Editing a minibinder against a SnoaL-like protein

The target was a putative SnoaL-like aldol condensation-catalyzing enzyme from Inhella, and the sequence used may be one domain of it. The site was mostly helical surface near its N-terminus, with small contributions from loops and a strand.

Target sequence: MDCQALEAEDLLRQFWQLANTQQWTAMGQLLDPGLRYEVPQTREFITGREGFVDFFATWPQPWRVEVERCIAQGDQLAVQMSFHDDSGSPMTCVGFYELAGGRIRRIVEYWPVNYEPPARHSAHVQRLP

Starting binder, 63 residues: MKEEVRREIRSAEKRLRFLRGWLRALEEPEEKDSAVAKEAMERLRARIKEVEAELRAAKRRAQ

Structure prediction before any mutation:
């Protein structure tokens, strides 16, 4: 049992709870001043906690996230989230976080897109509605 | 001093730095009125006291 991993998960969940309640100043304080946020799929990045908060606070619709799964080891977390806004179906986000000194220092996010699978030759593969 | 005790001390010190940093981050904003933040600060203060006690006990065993 890694107590630091549990504490890291608690911080991560609080961070998004603050975002879900639009407490932007408190949310921003949980980010390192030199935060690096990256989305490799789009080659976009943000440096600095103020830019990160502004990006999410200026989202064109009301939104919220649900943390579906969080796996922490030491100062690193892998996180699966559902992103909800009023523009469509919820989206999945998978992110990797680095923590330092009770703050988030780095975030790398992936936003998988739903796709139809190719034909499968195995009878064991089933699909949900 | 046994390696187990040294590891325990290092672990507690690392956890205290993390928890104290988290608490400080929540205490600095003017938004002290946030119920979410207030609740979290209370939990953090209690957790810090627990880890401080663990650290003191580990240091006594190392003497």
């Amino acid at each position: 049992m890694d107590c630091q991993a549990l504490e890291a998960e608690d911080l991560l969940r609080q961070f998004w709870q603050l975002a879900n309640t639009q407490q932007w100043t408190a949310m921003g304080q949980l980010l390192d001043p030199g935060l690096r946020y990256e989305v490799p799929q789009t080659r976009e990045f943000i440096t600095g906690r103020e830019g990160f908060v502004d990006f999410f606070a200026t989202w064109p619709q009301p939104w919220r996230v649900e943390v579906e799964r969080c796996i922490a080891q030491g100062d690193q977390l892998a996180v699966q989230m559902s992103f909800h806004d009023d523009s469509g179906s919820p989206m999945t986000c998978v992110g990797f976080y680095e923590l330092a000194g009770g703050r988030i220092r780095r975030i790398v996010e992936y936003w998988p897109v739903n796709y139809e699978p190719p034909a499968r030759h195995s009878a064991h593969v089933q699909r949900l509605p | 001093m046994k390696e187990e005790v040294r590891r325990e001390i290092r672990s507690a010190e690392k956890r205290l730095r993390f928890l104290r940093g988290w608490l400080r981050a929540l205490e600095e904003p003017e938004e002290k009125d946030s119920a979410v933040a207030k609740e979290a600060m209370e939990r953090l203060r209690a957790r810090i006291k627990e880890v401080e006690a663990e650290l003191r006990a580990a240091k006594r065993r190392a003497q």

All structures here were computed, and each verdict on binding is a forecast from a modeled interface score, not a measurement.

The binder met the target with two helices and the loop between them. In helix 1, K14 and R15 formed salt bridges with target D75 and E7, while F18, L19, W22, A25 and L26 lay along the target's surface. The loop reached target Q23, T25 and Q29. In helix 2, V36 touched target Q17 and L18, and R47 made a second salt bridge with target E7. At each step a script edited the best binder so far, called the parent sequence, and the variant was compared with it.

Step 1 made L19F/W22Q/E31V, and predicted affinity decreased sharply. In the parent sequence, L19 touched target E7, W22 lay against target D10, L11 and Q14 and hydrogen-bonded to Q14, and loop residue E31 rested on target T25. The variant could not be placed reliably. Losing the large tryptophan ring may have mattered, but the three edits could not be separated. The starting binder remained the parent.

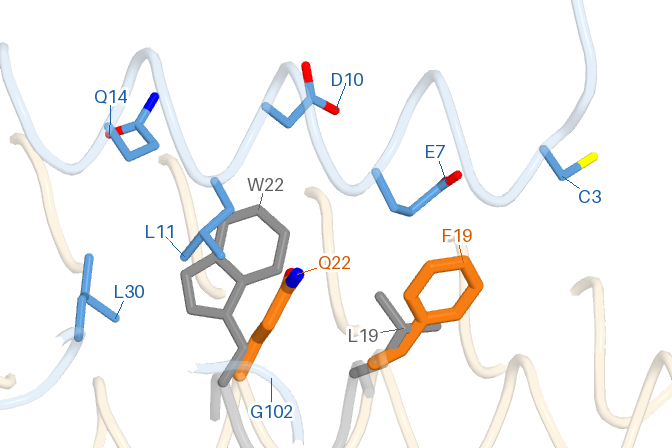
W22Q and L19F near target E7, D10, L11 and Q14, with old side chains in gray, new ones in orange and target residues in blue. These views use one predicted model apiece and draw its polar contacts as dashes; the discussion ignores those that don't recur across predictions.

Step 2, F18L, was inferior by the score and was dropped. The phenylalanine had spanned target E7, A8, L11, L99 and G102, whereas leucine reached only L11. Its neighbors adjusted: binder W22 traded target D10 and Q14 for L30 and G102, and binder R15 gained target Q4 but lost its salt bridge with E7. Leucine is hydrophobic too, so this patch probably needed the size and flat shape of the ring.

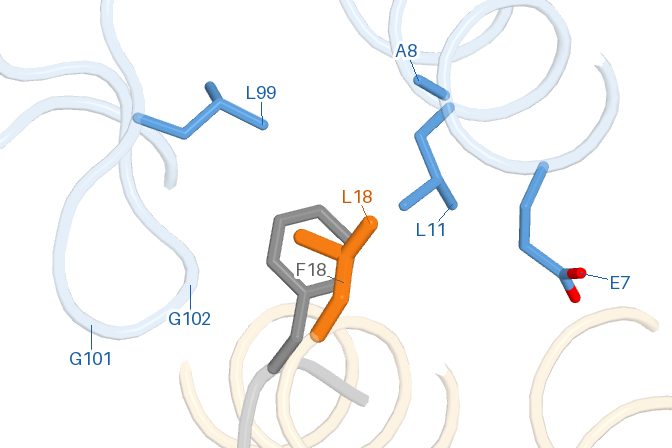
F18L beside target E7, A8, L11, L99 and G102.

With K14G/E31L/A40R in step 3, predicted affinity fell steeply, and the edits were discarded. K14 had touched target Q4 and paired with D75, E31 had met target T25, and A40 in helix 2 had just grazed target Q14. No dependable complex emerged. Glycine removes the charge and tends to loosen a helix, although either other edit could also have been responsible.

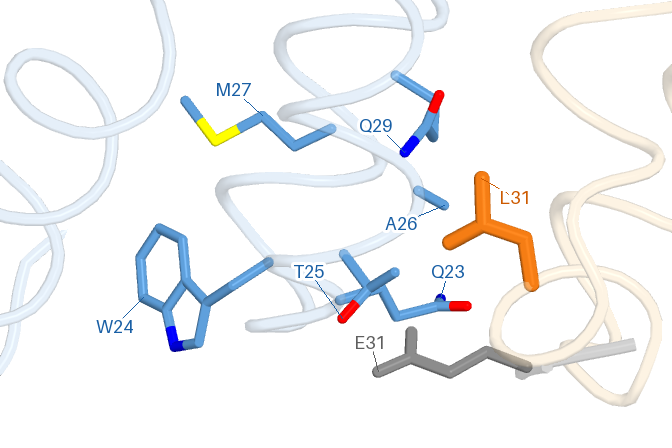
E31L, superimposed on the parent's pose, near target Q23, W24, T25 and A26.

Step 4 tried E31Y alone, which lowered predicted affinity and was not kept. The glutamate's contact with target T25 gave way to an uncertain pose. A flexible, charged side chain may suit this polar edge better than a bulky ring, though one contact was little to go on.

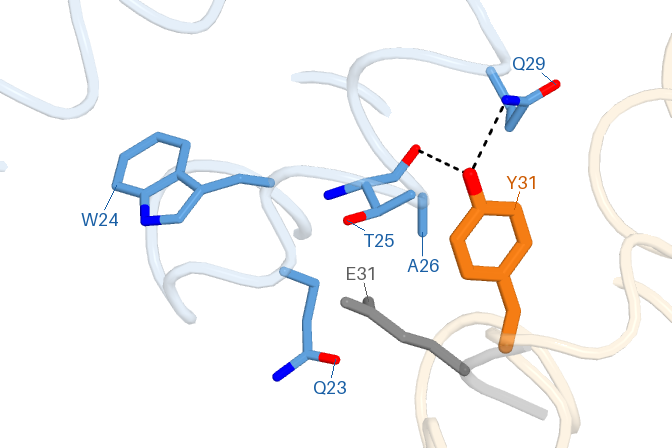
E31Y near target Q23, T25, A26 and Q29.

A40L, in step 5, was inferior by the score. The alanine had only brushed target Q14, yet with leucine the binder's placement became unreliable. Perhaps there was little room between helix 2 and that polar side chain. Alanine stayed.

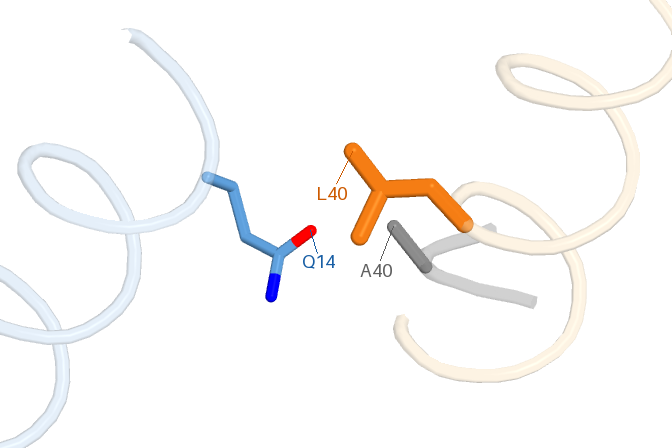
A40L next to target Q14.

Step 6 combined R15Q/F18Y/E31K and brought a large decrease in predicted affinity. These edits removed the charge that paired with target E7, added a hydroxyl to the ring lying against target L11 and L99, and reversed the loop's charge beside target T25. Any of them might explain why the model found no convincing pose, and none was retained.

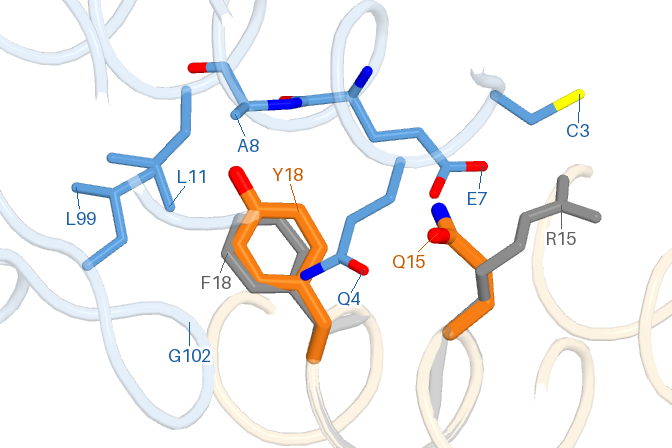
F18Y and R15Q, overlaid on the parent's pose, with target C3, E7, L11 and L99.

Step 7 made W22Y/P29S/V36I, and predicted affinity increased. Y22 kept the tryptophan's contacts with target D10, L11 and Q14 and added L30. It gave up the hydrogen bond to Q14 but bonded to D10, including its backbone. Tyrosine offers both a ring and a hydroxyl, a plausible match for leucines bordered by an aspartate.

In the loop, S29 touched target T25 and A26 as well as Q29, the proline's only partner. Binder E30 now reached target T25, and binder E31 gained target Q23 and a hydrogen bond to the W24 backbone, perhaps because the loop could settle closer without proline. In helix 2, I36 kept target Q17 and exchanged L18 for T21. The credit belonged to the three edits together, and this variant became the parent sequence.

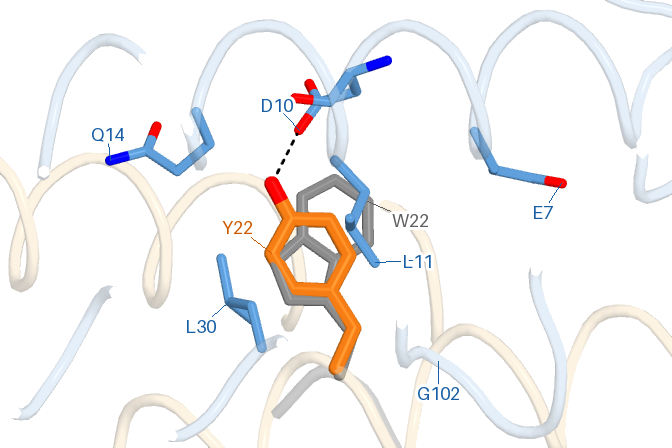
W22Y among target D10, L11, Q14 and L30.

In step 8, Y22E/E30T/E31P was far inferior by the score and was set aside. Glutamate replaced the ring with a negative charge beside target D10. The loop edits altered E30, which touched target T25, and E31, which hydrogen-bonded to the backbone of target W24, T25 and A26. Charge repulsion and a stiffened loop were both possible reasons for the lack of a reliable pose.

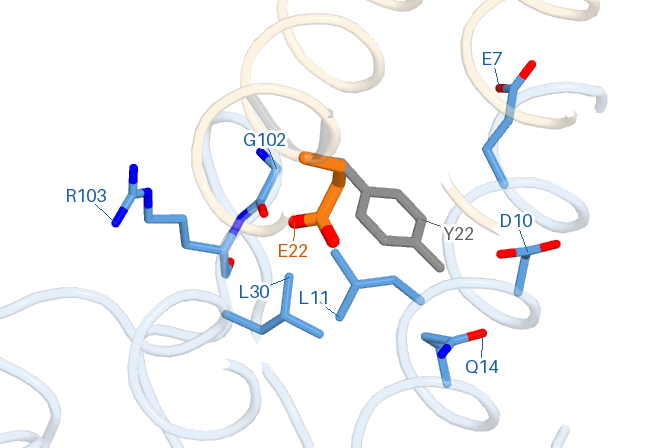
Y22E, placed on the parent's pose, near target D10, L11, Q14 and L30.

Predicted affinity dropped a long way with A25T in step 9. The alanine, late in helix 1, had sat against target Q29, and the threonine variant had no well-defined placement. Threonine is larger and less favorable in a helix, so crowding or distortion may have contributed. The parent was unchanged.

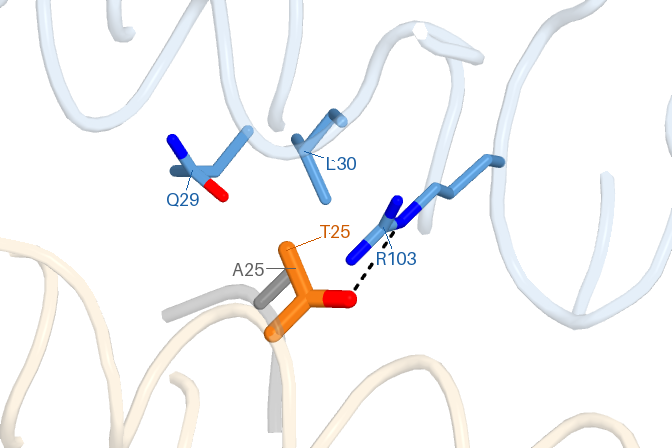
A25T beside target Q29, L30 and R103.

Step 10, R10A, left predicted affinity essentially level. Neither side chain at this helix 1 position kept a persistent contact with the target, which fitted the neutral result. The edit was not carried forward.

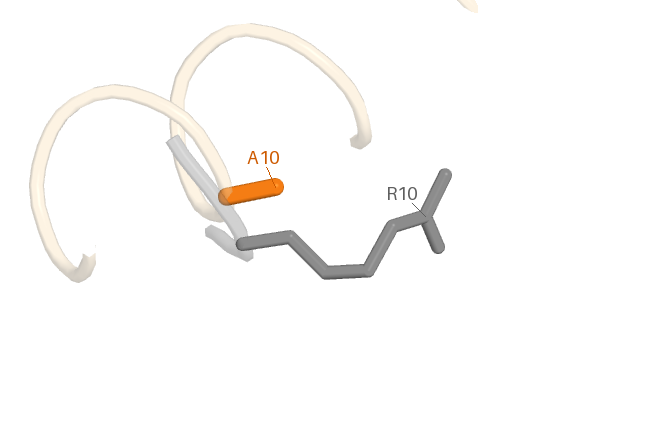
R10A, with no target residue near enough to be shown.

Step 11 tested A25M, which was much inferior by the score and was rejected. Again the alanine's fit against target Q29 was replaced by an uncertain pose. Methionine is unbranched and comfortable in helices, so the simplest inference covering both it and threonine was that this position had room only for a small side chain.

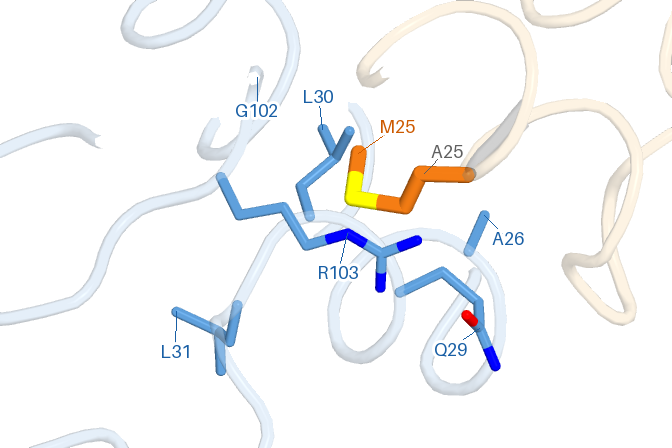
A25M, overlaid on the parent's pose, near target A26, Q29, L30 and R103.

A37N followed in step 12 and raised predicted affinity. The alanine in helix 2 had no lasting contact, but asparagine hydrogen-bonded to target Q14 and Q23. Its amide can both donate and accept hydrogen bonds, which likely suited the two glutamines. Binder I36 gained a backbone hydrogen bond to target Q14 and contacts with L18 and Q23, while leaving T21. Binder R43 lost its own hydrogen bond to target Q14. The variant became the parent sequence.

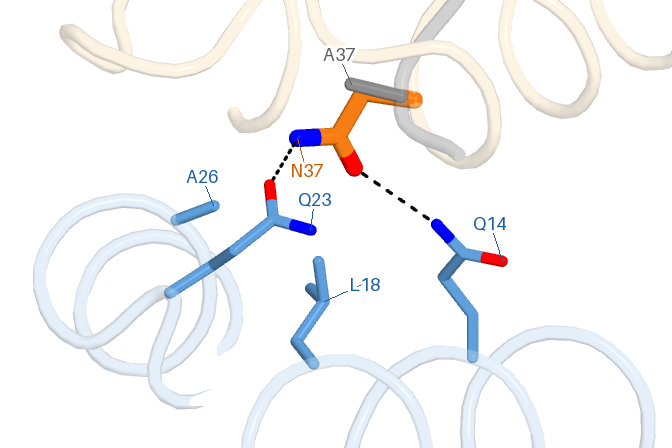
A37N with target Q14, L18 and Q23.

Step 13 applied F18L to this parent, and predicted affinity decreased greatly. The ring had been touching target Q4, E7, A8, L11, L99 and G102, and with leucine no trustworthy pose remained. The gains elsewhere apparently could not make up for losing it, and phenylalanine stayed.

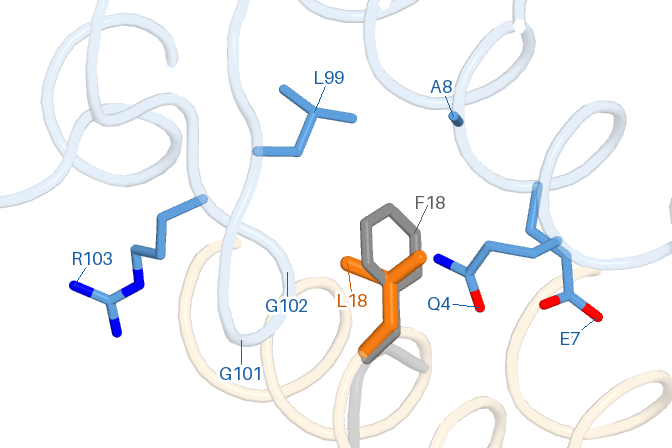
F18L, superimposed on the parent's pose, near target Q4, E7, A8, L99 and G102.

L26N, in step 14, was inferior by a wide margin in the score. At the end of helix 1, L26 had lain against target L30, a hydrophobic pairing that a polar amide would be expected to replace poorly. The variant could not be positioned with any certainty and was discarded.

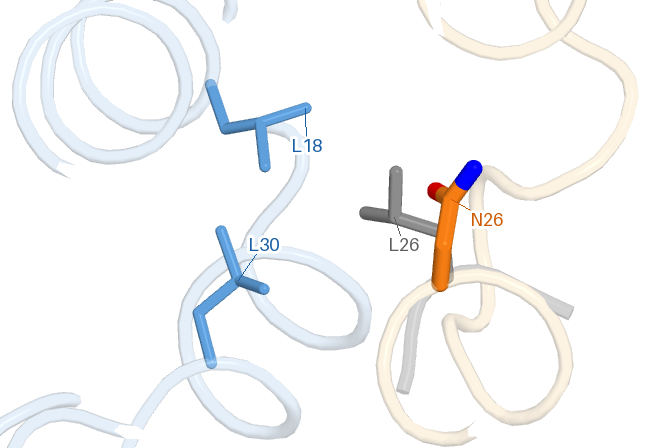
L26N, placed on the parent's pose, with target L18 and L30.

Step 15 made R47Y, and the decrease in predicted affinity was large. The arginine had reached from helix 2 to form a salt bridge with target E7, which uncharged tyrosine cannot do. That loss may explain why the binder had no reliable placement. Arginine was retained.

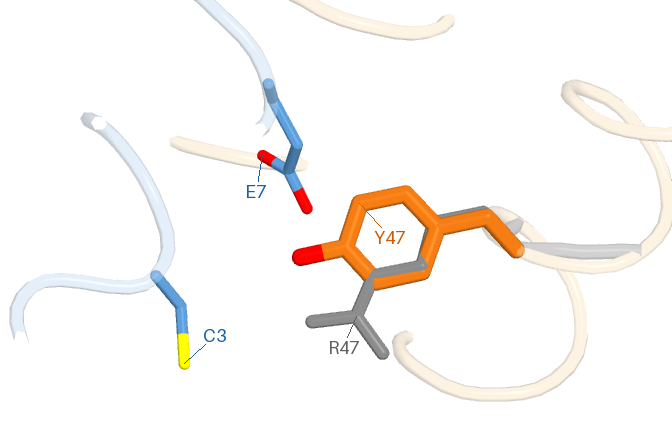
R47Y, overlaid on the parent's pose, near target C3 and E7.

With R15A in step 16, predicted affinity decreased markedly, so the parent stood. The arginine had touched target C3 and formed a salt bridge with E7, while the short alanine held no consistent contact. Together with the previous step, this suggested that target E7 was best served by an arginine from each helix.

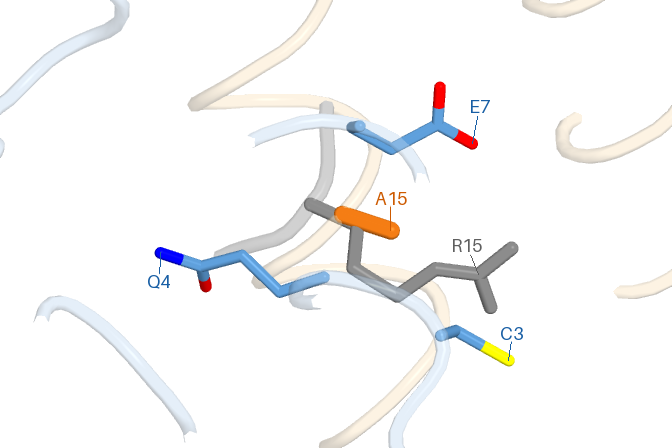
R15A near target C3, Q4 and E7.

Step 17, S11N, was superior by the score. Neither serine nor asparagine at this helix 1 position made a sustained target contact, and the only contact change was that binder F18 no longer touched target Q4. The contacts did not explain the gain. The variant became the parent sequence.

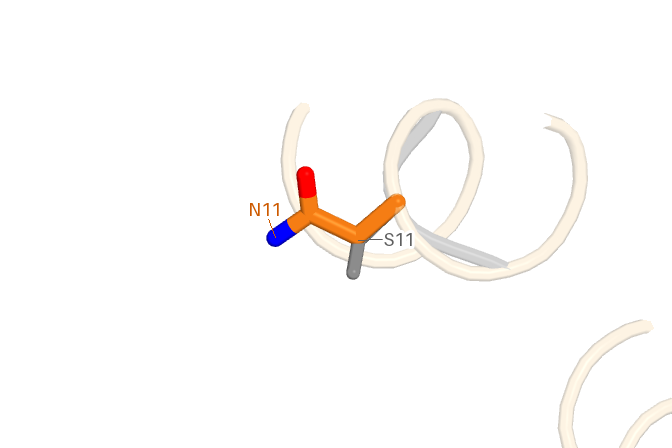
S11N, with no target residue within drawing distance.

Step 18 made K49A/V51L/A62L, all in helix 2, and predicted affinity hardly moved. Positions 49 and 62 had no regular target contact before or after, and leucine lost the faint touch of V51 on target E7. These positions seemed to contribute little to the interface, and the edits were not adopted.

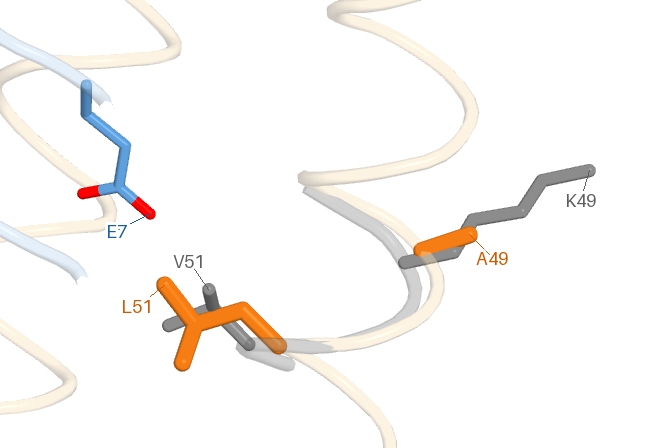
V51L and K49A, shown with target E7.

In step 19, L19H/Y22E/A40H proved far inferior by the score. Histidines replaced the leucine against target E7 and the alanine grazing target Q14, while glutamate removed the tyrosine's ring and its hydrogen bonds to target D10. The pose was unresolved. Both variants containing Y22E fared badly, consistent with repulsion from D10, but neither isolated that edit.

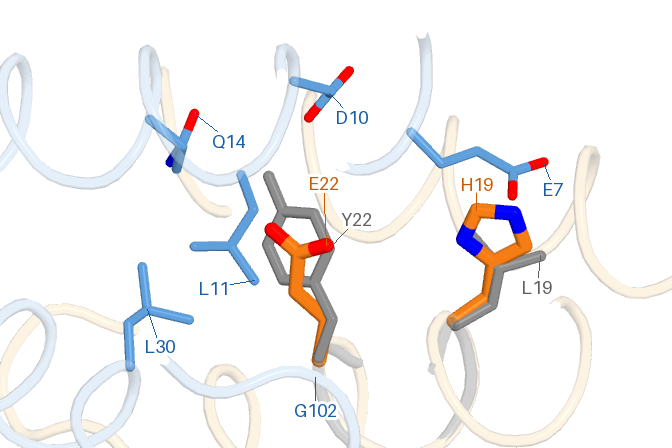
Y22E and L19H, superimposed on the parent's pose, near target E7, D10, L11 and Q14.

The best design was therefore the parent sequence from step 17, carrying S11N/W22Y/P29S/V36I/A37N. Its predicted affinity was far above that of the starting binder, and its interface was modeled with confidence.

Final sequence: MKEEVRREIRNAEKRLRFLRGYLRALEESEEKDSAINKEAMERLRARIKEVEAELRAAKRRAQ

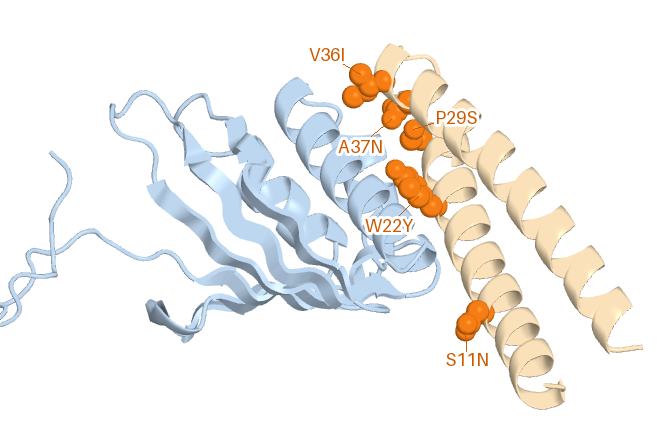
The whole final complex, with the target in pale blue, the binder in pale orange and side chains that differ from the start as orange spheres.

For this target, the predictions favored a nonpolar core framed by charged and hydrogen-bonding side chains. The core called for phenylalanine at binder position 18, against target A8, L11 and L99, and leucine at 26, against target L30. Between them, tyrosine at 22 covered target L11 and bonded to D10, though it arrived together with S29 and I36. Arginines at binder positions 15 and 47 were favored for target E7, and asparagine at 37 for target Q14 and Q23. Binder K14 and R43 also formed salt bridges, with target D75 and D10, but were never edited alone. Asparagine at 11 was preferred for reasons the contacts left open.

The predictions argued against shrinking the ring at binder position 18, putting a polar residue at 26, removing either arginine at target E7, or enlarging the alanines at 25 and 40. They also favored keeping glutamate at 31, beside the target's backbone, and, less certainly, avoiding a negative charge at 22.